# Fitting an antibody to a lysine-rich sheet

A protein surface crowded with lysine and arginine poses a double problem: each side chain ends in a positive charge but reaches it through a greasy stem. A binder must accommodate both. The target here, a PepSY domain-containing protein from Acinetobacter, mixes such residues with tyrosines and an aspartate on its β-strands.

Target sequence: MKFNIKKILTFLTLAISLAFFSNYMTNRDYKKNEKNIAQIFQQDTELHEKYGTIENYKLRKSGWYSGDSQEHTPYYYYHFYIKGNLKDGVIELKTYENQEKYAIKYIQ

Starting antibody Fv: VH: EVQLVQSGPELKKPGASVKVSCKASGYTFTDGFMNWVRQAPGQGLEWMGWIDTDTGETTYADDFKGRFVFSLDTSVSTAYLQISSLKAEDTAVYYCERDVTGDNWGQGTLVTVSS VL: DIQVTQSPSSLSASVGDRVTITCITSTDVEYFLNWYQQKPGKVPKLLISGASTLQPGVPSRFSGSGSGTDFTLTISSLQPEDVATYYCLQFSVDYDTFGQGTKVEIK

Structure prediction before any mutation:
């Protein structure tokens, strides 16, 4: 039984395309909110109490929740590694479309 | 006190399946990620992937896409690793580990695959 | 995928020696690299996070430095209890990569 090279190449192309699309969508959501996120990290006092001055941070994962009938407001969520001058950690940041509200969950 | 307690050692034949559990306590299970790490006998650590314990979303390292499946039961704060179509080269200790900044590892689960 | 290469693969040194272990990554990982210690028969232990942040309870003879692609773990004065295998881990992207490990022994 011979492998069909065209089927294999088609499958690999689709898999690669899906991976790039997923990365693109994740990066696009972050870039739309990048200035707001940076401002939050500069200004949030509880974050600074936990980690000190934020020296660096890295997006590890992000996504979007469309909401449901019990949660009326869609939100973006971001998992960041935080490198602070007191402590390193991981947080979940939620931002909302109006960008005035946000919530931080301290994972570590 | 944070603890990750894994299920006991498994002895399996090639072609079988195994499901390793990792029960978390001492923290809010749905806050973050759970990593799975493999260590074959006498070999180094291999990152297998992670699962978001809130959403169930997974990321697998390339070598572990396919026969390796992460899952959760949040009602009992437990993460699972299932390996199907076991091969001899799957013989290893499998660790769960709370996210990269945590110093919390399960004790490891030895899975032995032998004919 | 990001390659992570540790060197040396093993080393043997005397008590009191300065030991250095290096990790080289194929892509700029900024500061997103951890160091782990695994003693024989034990689970791994996080020593240093974010290239340079020493974890609580880790002796001050351990230090980490570097950024980008070149990283170093240093043990300023090797002790008998430091016999272990040391691993670096990059986490700059949505997947992690361990180095292959460096086994440290006492002469």
């Amino acid at each position: 039984m011979k492998f069909n090279i065209k089927k294999i190449l088609t499958f690999l192309t689709l898999a690669i395309s899906l991976a790039f699309f997923s990365n693109y969508m994740t990066n696009r959501d972050y870039k739309k909110n990048e200035k707001n996120i940076a401002q939050i990290f500069q200004q949030d006092t509880e974050l600074h109490e936990k980690y000190g001055t934020i020296e660096n941070y890295k997006l590890r994962k992000s996504g979007w929740y469309s909401g449901d009938s019990q949660e009326h407001t869609p939100y973006y969520y971001y998992h960041f590694y935080i490198k602070g001058n007191l402590k390193d950690g991981v947080i979940e940041l939620k931002t909302y479309e109006n960008q005035e509200k946000y919530a931080i969950k301290y994972i570590q | 006190e944070v603890q990750l307690v894994q299920s006991g050692p498994e002895l399996k034949k090639p072609g079988a399946s195994v499901k390793v559990s990792c029960k978390a306590s001492g923290y809010t299970f749905t806050d973050g990620f759970m990593n799975w790490v493999r260590q074959a006998p006498g070999q180094g650590l291999e990152w297998m992937g992670w699962i978001d314990t809130d959403t169930g979303e997974t990321t697998y390292a390339d070598d572990f896409k396919g026969r390796f499946v992460f899952s959760l039961d949040t009602s009992v704060s437990t993460a699972y690793l299932q390996i199907s179509s076991l091969k001899a080269e799957d013989t290893a200790v499998y660790y769960c580990e709370r996210d990269v900044t945590g110093d919390n590892w399960g004790q490891g689960t030895l899975v032995t695959v032998s004919s | 995928d990001i390659q992570v290469t540790q060197s040396p693969s093993s080393l043997s040194a005397s008590v009191g020696d300065r030991v250095t272990i290096t990790c080289i990554t194929s892509t700029d990982v900024e500061y997103f690299l951890n160091w782990y210690q695994q003693k024989p028969g034990k689970v791994p232990k996080l020593l240093i996070s974010g290239a340079s942040t020493l974890q609580p309870g880790v002796p001050s003879r351990f230090s980490g430095s570097g950024s980008g692609t070149d990283f170093t773990l240093t043990i300023s004065s090797l002790q008998p209890e430091d016999v272990a295998t040391y691993y670096c881990l990059q986490f700059s992207v949505d997947y992690d990569t361990f180095g292959q490990g460096t086994k440290v022994e006492i002469k």

Numbering runs sequentially along each chain, without antibody-specific conventions. All complexes are modeled, so every structure and binding outcome is a prediction rather than a measurement. Each variant is compared with the parent sequence, the best design up to that point.

## Variant 1

Heavy-chain D54→T/R98→G is predicted to bind worse. In the parent, D54 in CDR-H2 lies near the like charge of target E92, while R98 in CDR-H3 hydrogen-bonds to the target's I107 backbone and rests against Q108. Losing that arginine may outweigh any relief of repulsion, but the variant has no reliable pose to inspect.

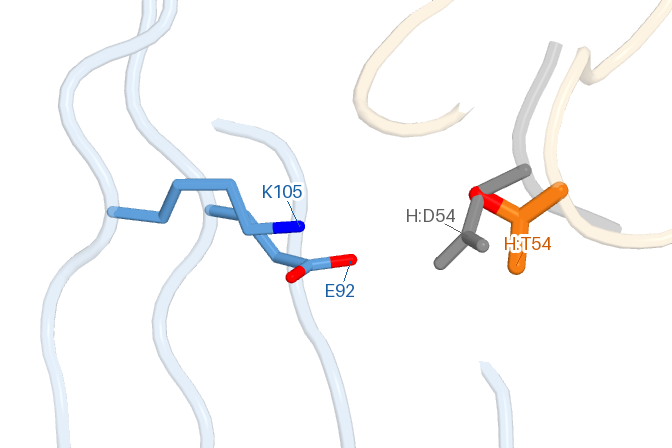
Heavy-chain D54→T overlaid on the parent pose near target E92 and K105, with the old side chain gray, the new one orange and target residues blue. In every panel, a dashed line is a polar contact in that particular model; the text follows the consensus of the predictions, so the two can differ.

## Variant 2

With heavy-chain E57→V and light-chain V93→P, predicted binding is improved. Heavy-chain position 57 gives up its contact with target K61 and its hydrogen bond to Y77. In CDR-L3, valine only grazes target K58, whereas proline lies against it and may also stiffen the loop. Both swaps enter the parent sequence.

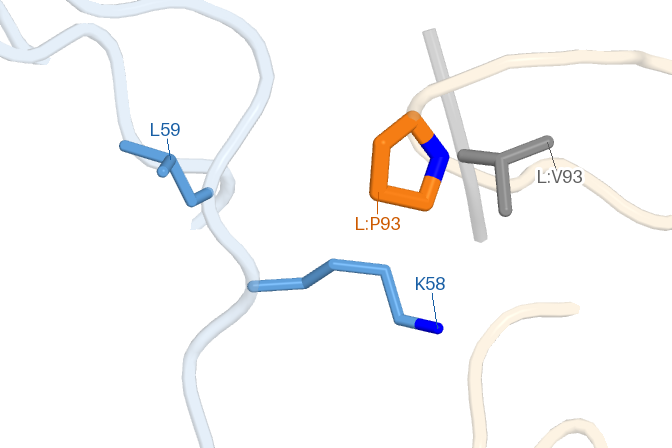
Light-chain V93→P beside target K58 and L59.

## Variant 3

Light-chain Y31→F/F32→L is predicted to bind far better. These CDR-L1 neighbors redistribute their work. Y31 touched only target K83, but F31 also covers N56, Y57 and Y81; the smaller L32 keeps K58 and Y81 while releasing N56 and Y57. Leucine plausibly makes room for the neighboring ring to settle among tyrosines and lysine stems.

Elsewhere, heavy-chain D54 gains a salt bridge to target K61, although heavy-chain F33 and W50 lose packing. This variant becomes the parent.

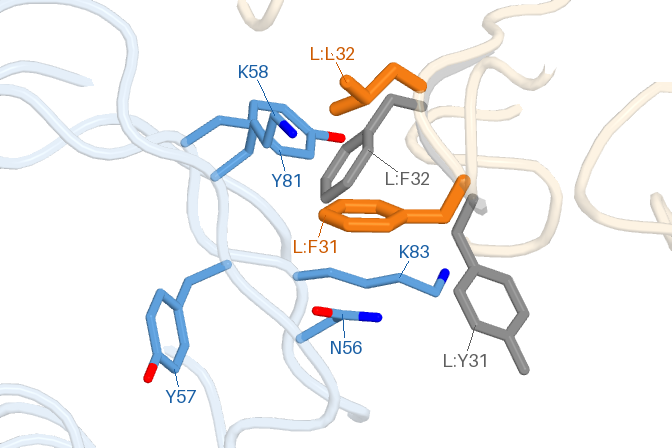
Light-chain Y31→F/F32→L among target N56, Y57, K58, Y81 and K83.

## Variant 4

Light-chain T53→M/F91→L is predicted to be strongly deleterious. T53 in CDR-L2 hydrogen-bonds to target K83 and D88; methionine offers only packing, against D88, G89 and Q108. L91 retains target Y81 and adds R60. The pose shifts, and heavy-chain D52 and D54 both lose their salt bridges to target K61, so lost polar anchoring is a likely cost.

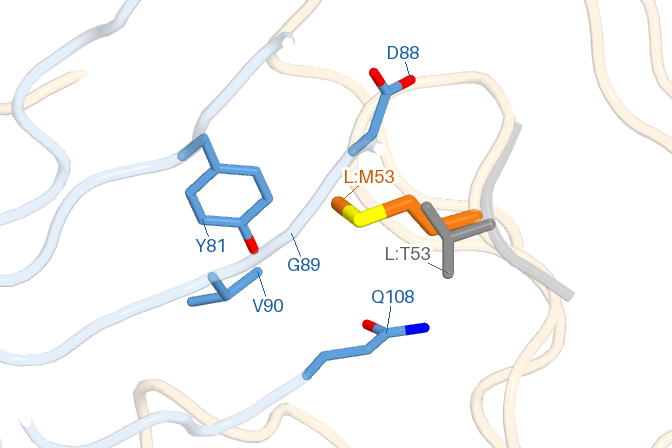
Light-chain T53→M near target D88, G89 and Q108, with the parent overlaid on the new pose.

## Variant 5

Predicted binding is greatly reduced by light-chain T53→E/P93→T, and no dependable pose emerges. Glutamate would replace a hydrogen-bonding hydroxyl with a negative charge beside target D88, while threonine removes the proline ring from target K58. Either could be responsible.

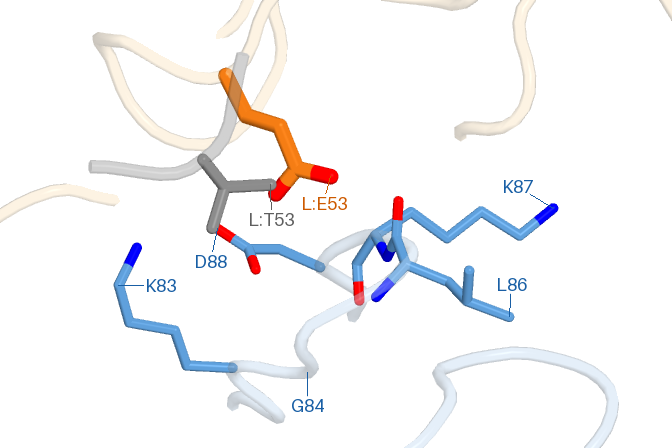
Light-chain T53→E near target K83, K87 and D88.

## Variant 6

Heavy-chain D52→N/D99→G is predicted to be harmful. The aspartates form salt bridges with target K61 and R60, respectively. Neutral N52 scarcely reaches K61, G99 merely brushes target Q108, and the bridge from heavy-chain D54 disappears too. This basic patch appears to favor acidic partners.

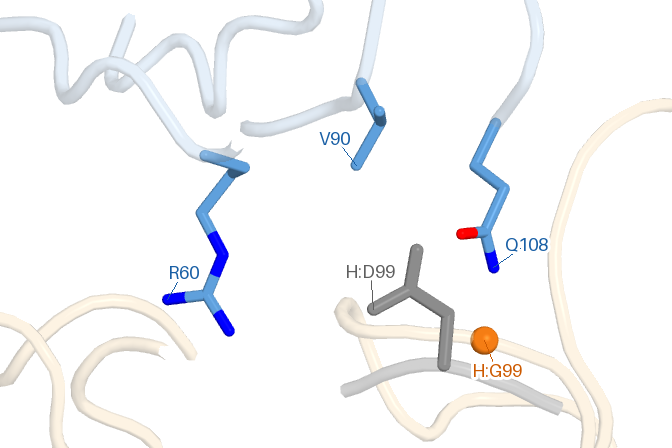
Heavy-chain D99→G with target R60, V90 and Q108.

## Variant 7

Combining heavy-chain T101→I with light-chain L32→D is predicted to be very harmful. T101 ordinarily sits against target Y81, G89 and V90 and hydrogen-bonds to Q108, which an isoleucine side chain cannot do. Aspartate at light-chain 32 would put a charge where leucine covers target K58 and Y81. Without a trustworthy pose, these explanations remain tentative.

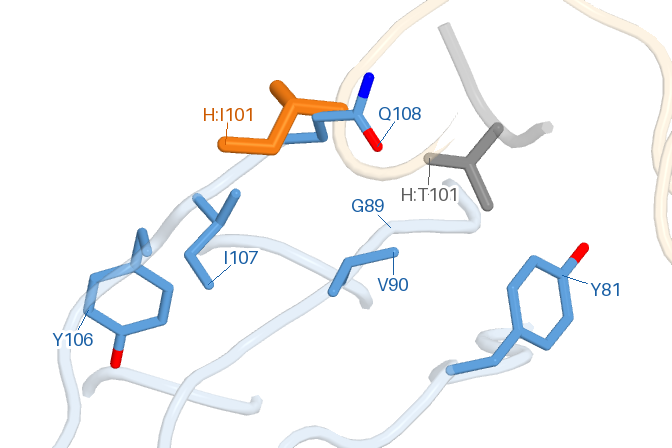
Heavy-chain T101→I overlaid on the parent pose near target Y81, G89, V90 and Q108.

## Variant 8

The variant carrying heavy-chain D31→W and light-chain L32→S is predicted to bind much worse. Tryptophan cannot reproduce the CDR-H1 salt bridge to target K105, and serine offers little nonpolar surface to target K58 and Y81. The pose is again uncertain, but both polar replacements for L32 have now accompanied large predicted losses.

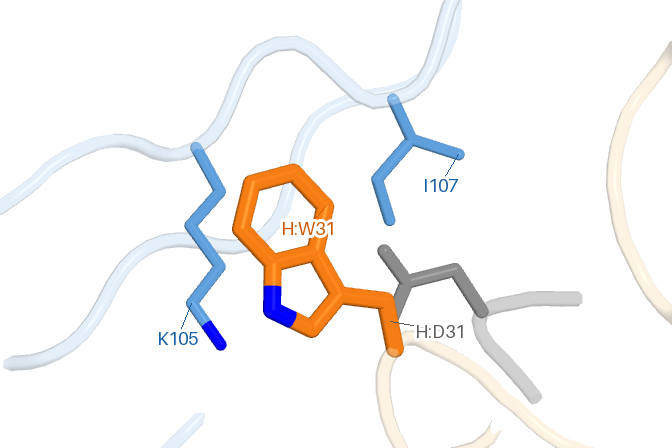
Heavy-chain D31→W beside target K105 and I107.

## Variant 9

Heavy-chain T101→M with light-chain G50→V is predicted to be roughly neutral. M101 trades the hydrogen bond to target Q108 for contact with D88. V50 adds packing against target K83 and D88, keeping its backbone hydrogen bond to K83 but losing the one to Y81. Added packing may offset the missing bonds. The parent sequence stays.

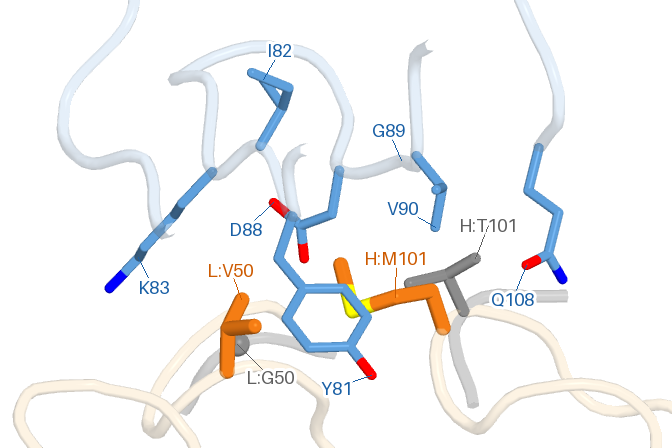
Heavy-chain T101→M and light-chain G50→V near target Y81, K83, D88 and Q108.

## Variant 10

For heavy-chain R98→D with light-chain F31→H, predicted binding is sharply reduced. The antibody adopts a different pose. D98 makes no lasting contact, and H31 leaves the target's N56, Y57, Y81 and K83 to pack and hydrogen-bond with Y65 and Y75. These new contacts apparently cannot replace the original anchors.

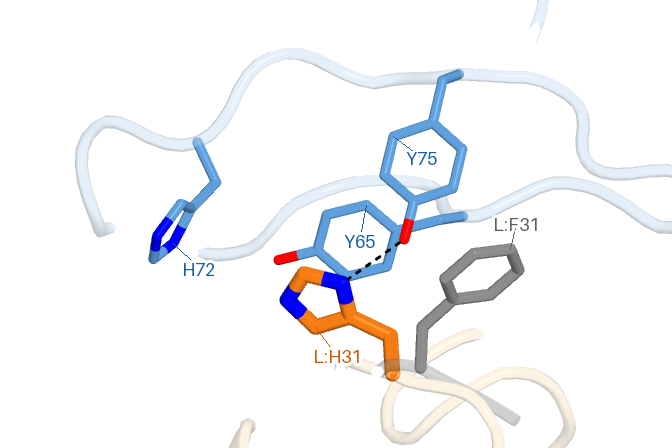
Light-chain F31→H near target Y65 and Y75, with the parent overlaid on the new pose.

## Variant 11

Heavy-chain R98→I with light-chain F31→L is predicted to bind far worse, with no settled pose. Isoleucine lacks arginine's reach and its side-chain donors for the target's I107 backbone. Leucine is nonpolar but lacks the flat face that phenylalanine presents to target Y57 and Y81. Hydrophobicity alone seems insufficient for this pair of positions.

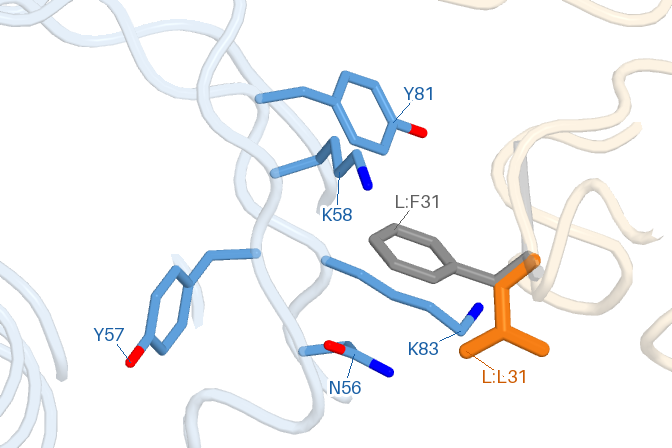
Light-chain F31→L overlaid on the parent pose among target N56, Y57, Y81 and K83.

## Variant 12

Together, heavy-chain D31→N and light-chain P93→I are predicted to be highly deleterious. N31 still touches target K105 and I107 but cannot form the salt bridge, and I93 loses proline's hold on target K58. The bridge between heavy-chain D54 and target K61 also goes. Keeping a similar shape at heavy-chain 31 may not make up for losing its charge.

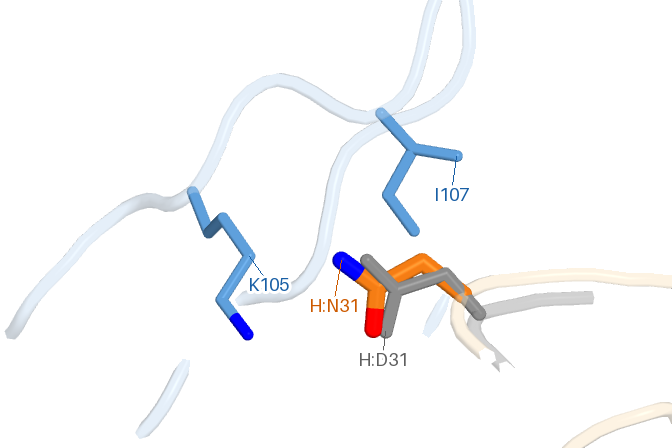
Heavy-chain D31→N beside target K105 and I107.

## Variant 13

Predicted binding is much reduced with heavy-chain D52→E and light-chain E30→V. E52 preserves the salt bridge to target K61. V30, however, loses both packing and charge pairing with target K58 and only skims N56. That makes the light-chain swap the likelier cause, though the longer heavy-chain acid may contribute.

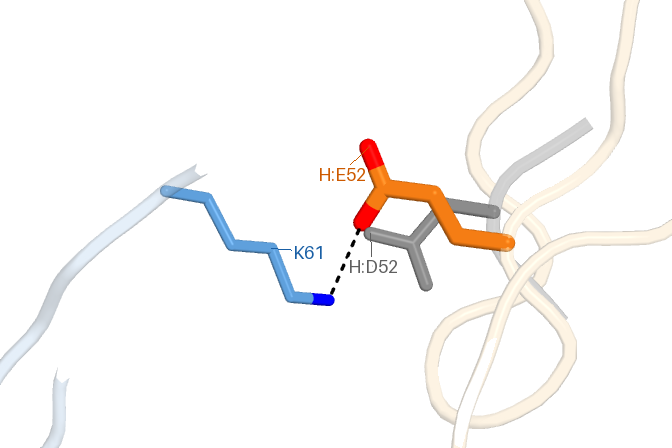
Heavy-chain D52→E beside target K61.

## Variant 14

Heavy-chain W50→N with light-chain D94→P is predicted to be beneficial. W50 makes only glancing contact with target R60, and neither new residue touches the target steadily, so direct contacts do not explain the gain. The effect may be indirect: heavy-chain F33 and D52 now pack against target K61, and heavy-chain V100 against Y81. Both swaps are carried forward.

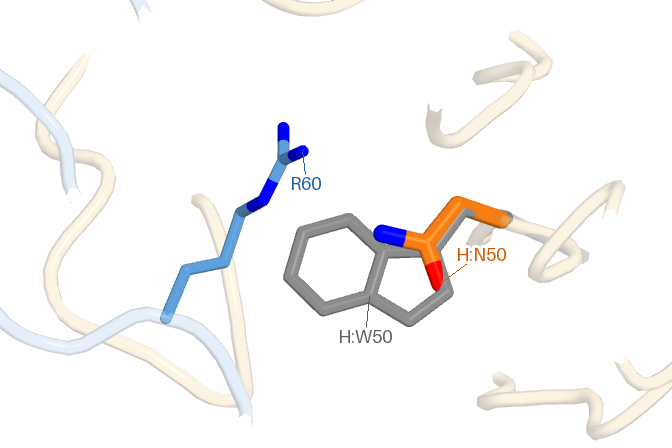
Heavy-chain W50→N near target R60.

## Variant 15

With heavy-chain F33→W/G102→L, predicted binding is essentially unchanged. W33 covers target R60 and K61 just as phenylalanine does. L102 makes firmer contact with target Q108, but heavy-chain R98 loses its packing there, and the bridge from heavy-chain D54 to target K61 breaks. Gains and losses seem to cancel, and the parent is retained.

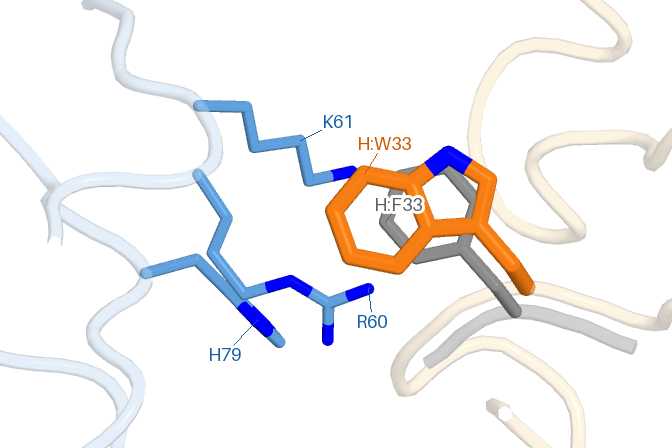
Heavy-chain F33→W with target R60, K61 and H79.

## What the predictions favor

Variant 14 is the best design overall, with a confidently modeled interface and far better predicted binding than the start. It carries heavy-chain W50→N/E57→V and light-chain Y31→F/F32→L/V93→P/D94→P.

Final sequence: VH: EVQLVQSGPELKKPGASVKVSCKASGYTFTDGFMNWVRQAPGQGLEWMGNIDTDTGVTTYADDFKGRFVFSLDTSVSTAYLQISSLKAEDTAVYYCERDVTGDNWGQGTLVTVSS VL: DIQVTQSPSSLSASVGDRVTITCITSTDVEFLLNWYQQKPGKVPKLLISGASTLQPGVPSRFSGSGSGTDFTLTISSLQPEDVATYYCLQFSPPYDTFGQGTKVEIK

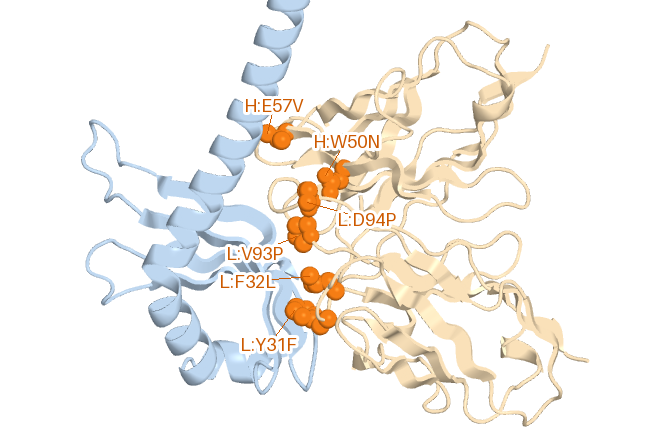
The final complex, with the target pale blue, the binder pale orange and side chains that differ from the start as orange spheres.

Because swaps always come in pairs, individual preferences are inferences. The predictions favor acids facing the target's positive charges: heavy-chain D31 for K105, D52 and D54 for K61, D99 for R60, and light-chain E30 for K58. The target's patch around Y57, K58 and Y81 suits nonpolar partners, namely light-chain F31, L32, F91 and P93. Hydrogen bonds secure the edges, from light-chain T53 to target K83 and D88 and from heavy-chain R98 to the target's I107 backbone.

Extra bulk appears tolerated at heavy-chain 33, 101 and 102 and light-chain 50, without predicted benefit. The changes to avoid are neutralizing the paired acids, making light-chain 32 polar, and replacing heavy-chain R98 or light-chain F31, T53 or P93.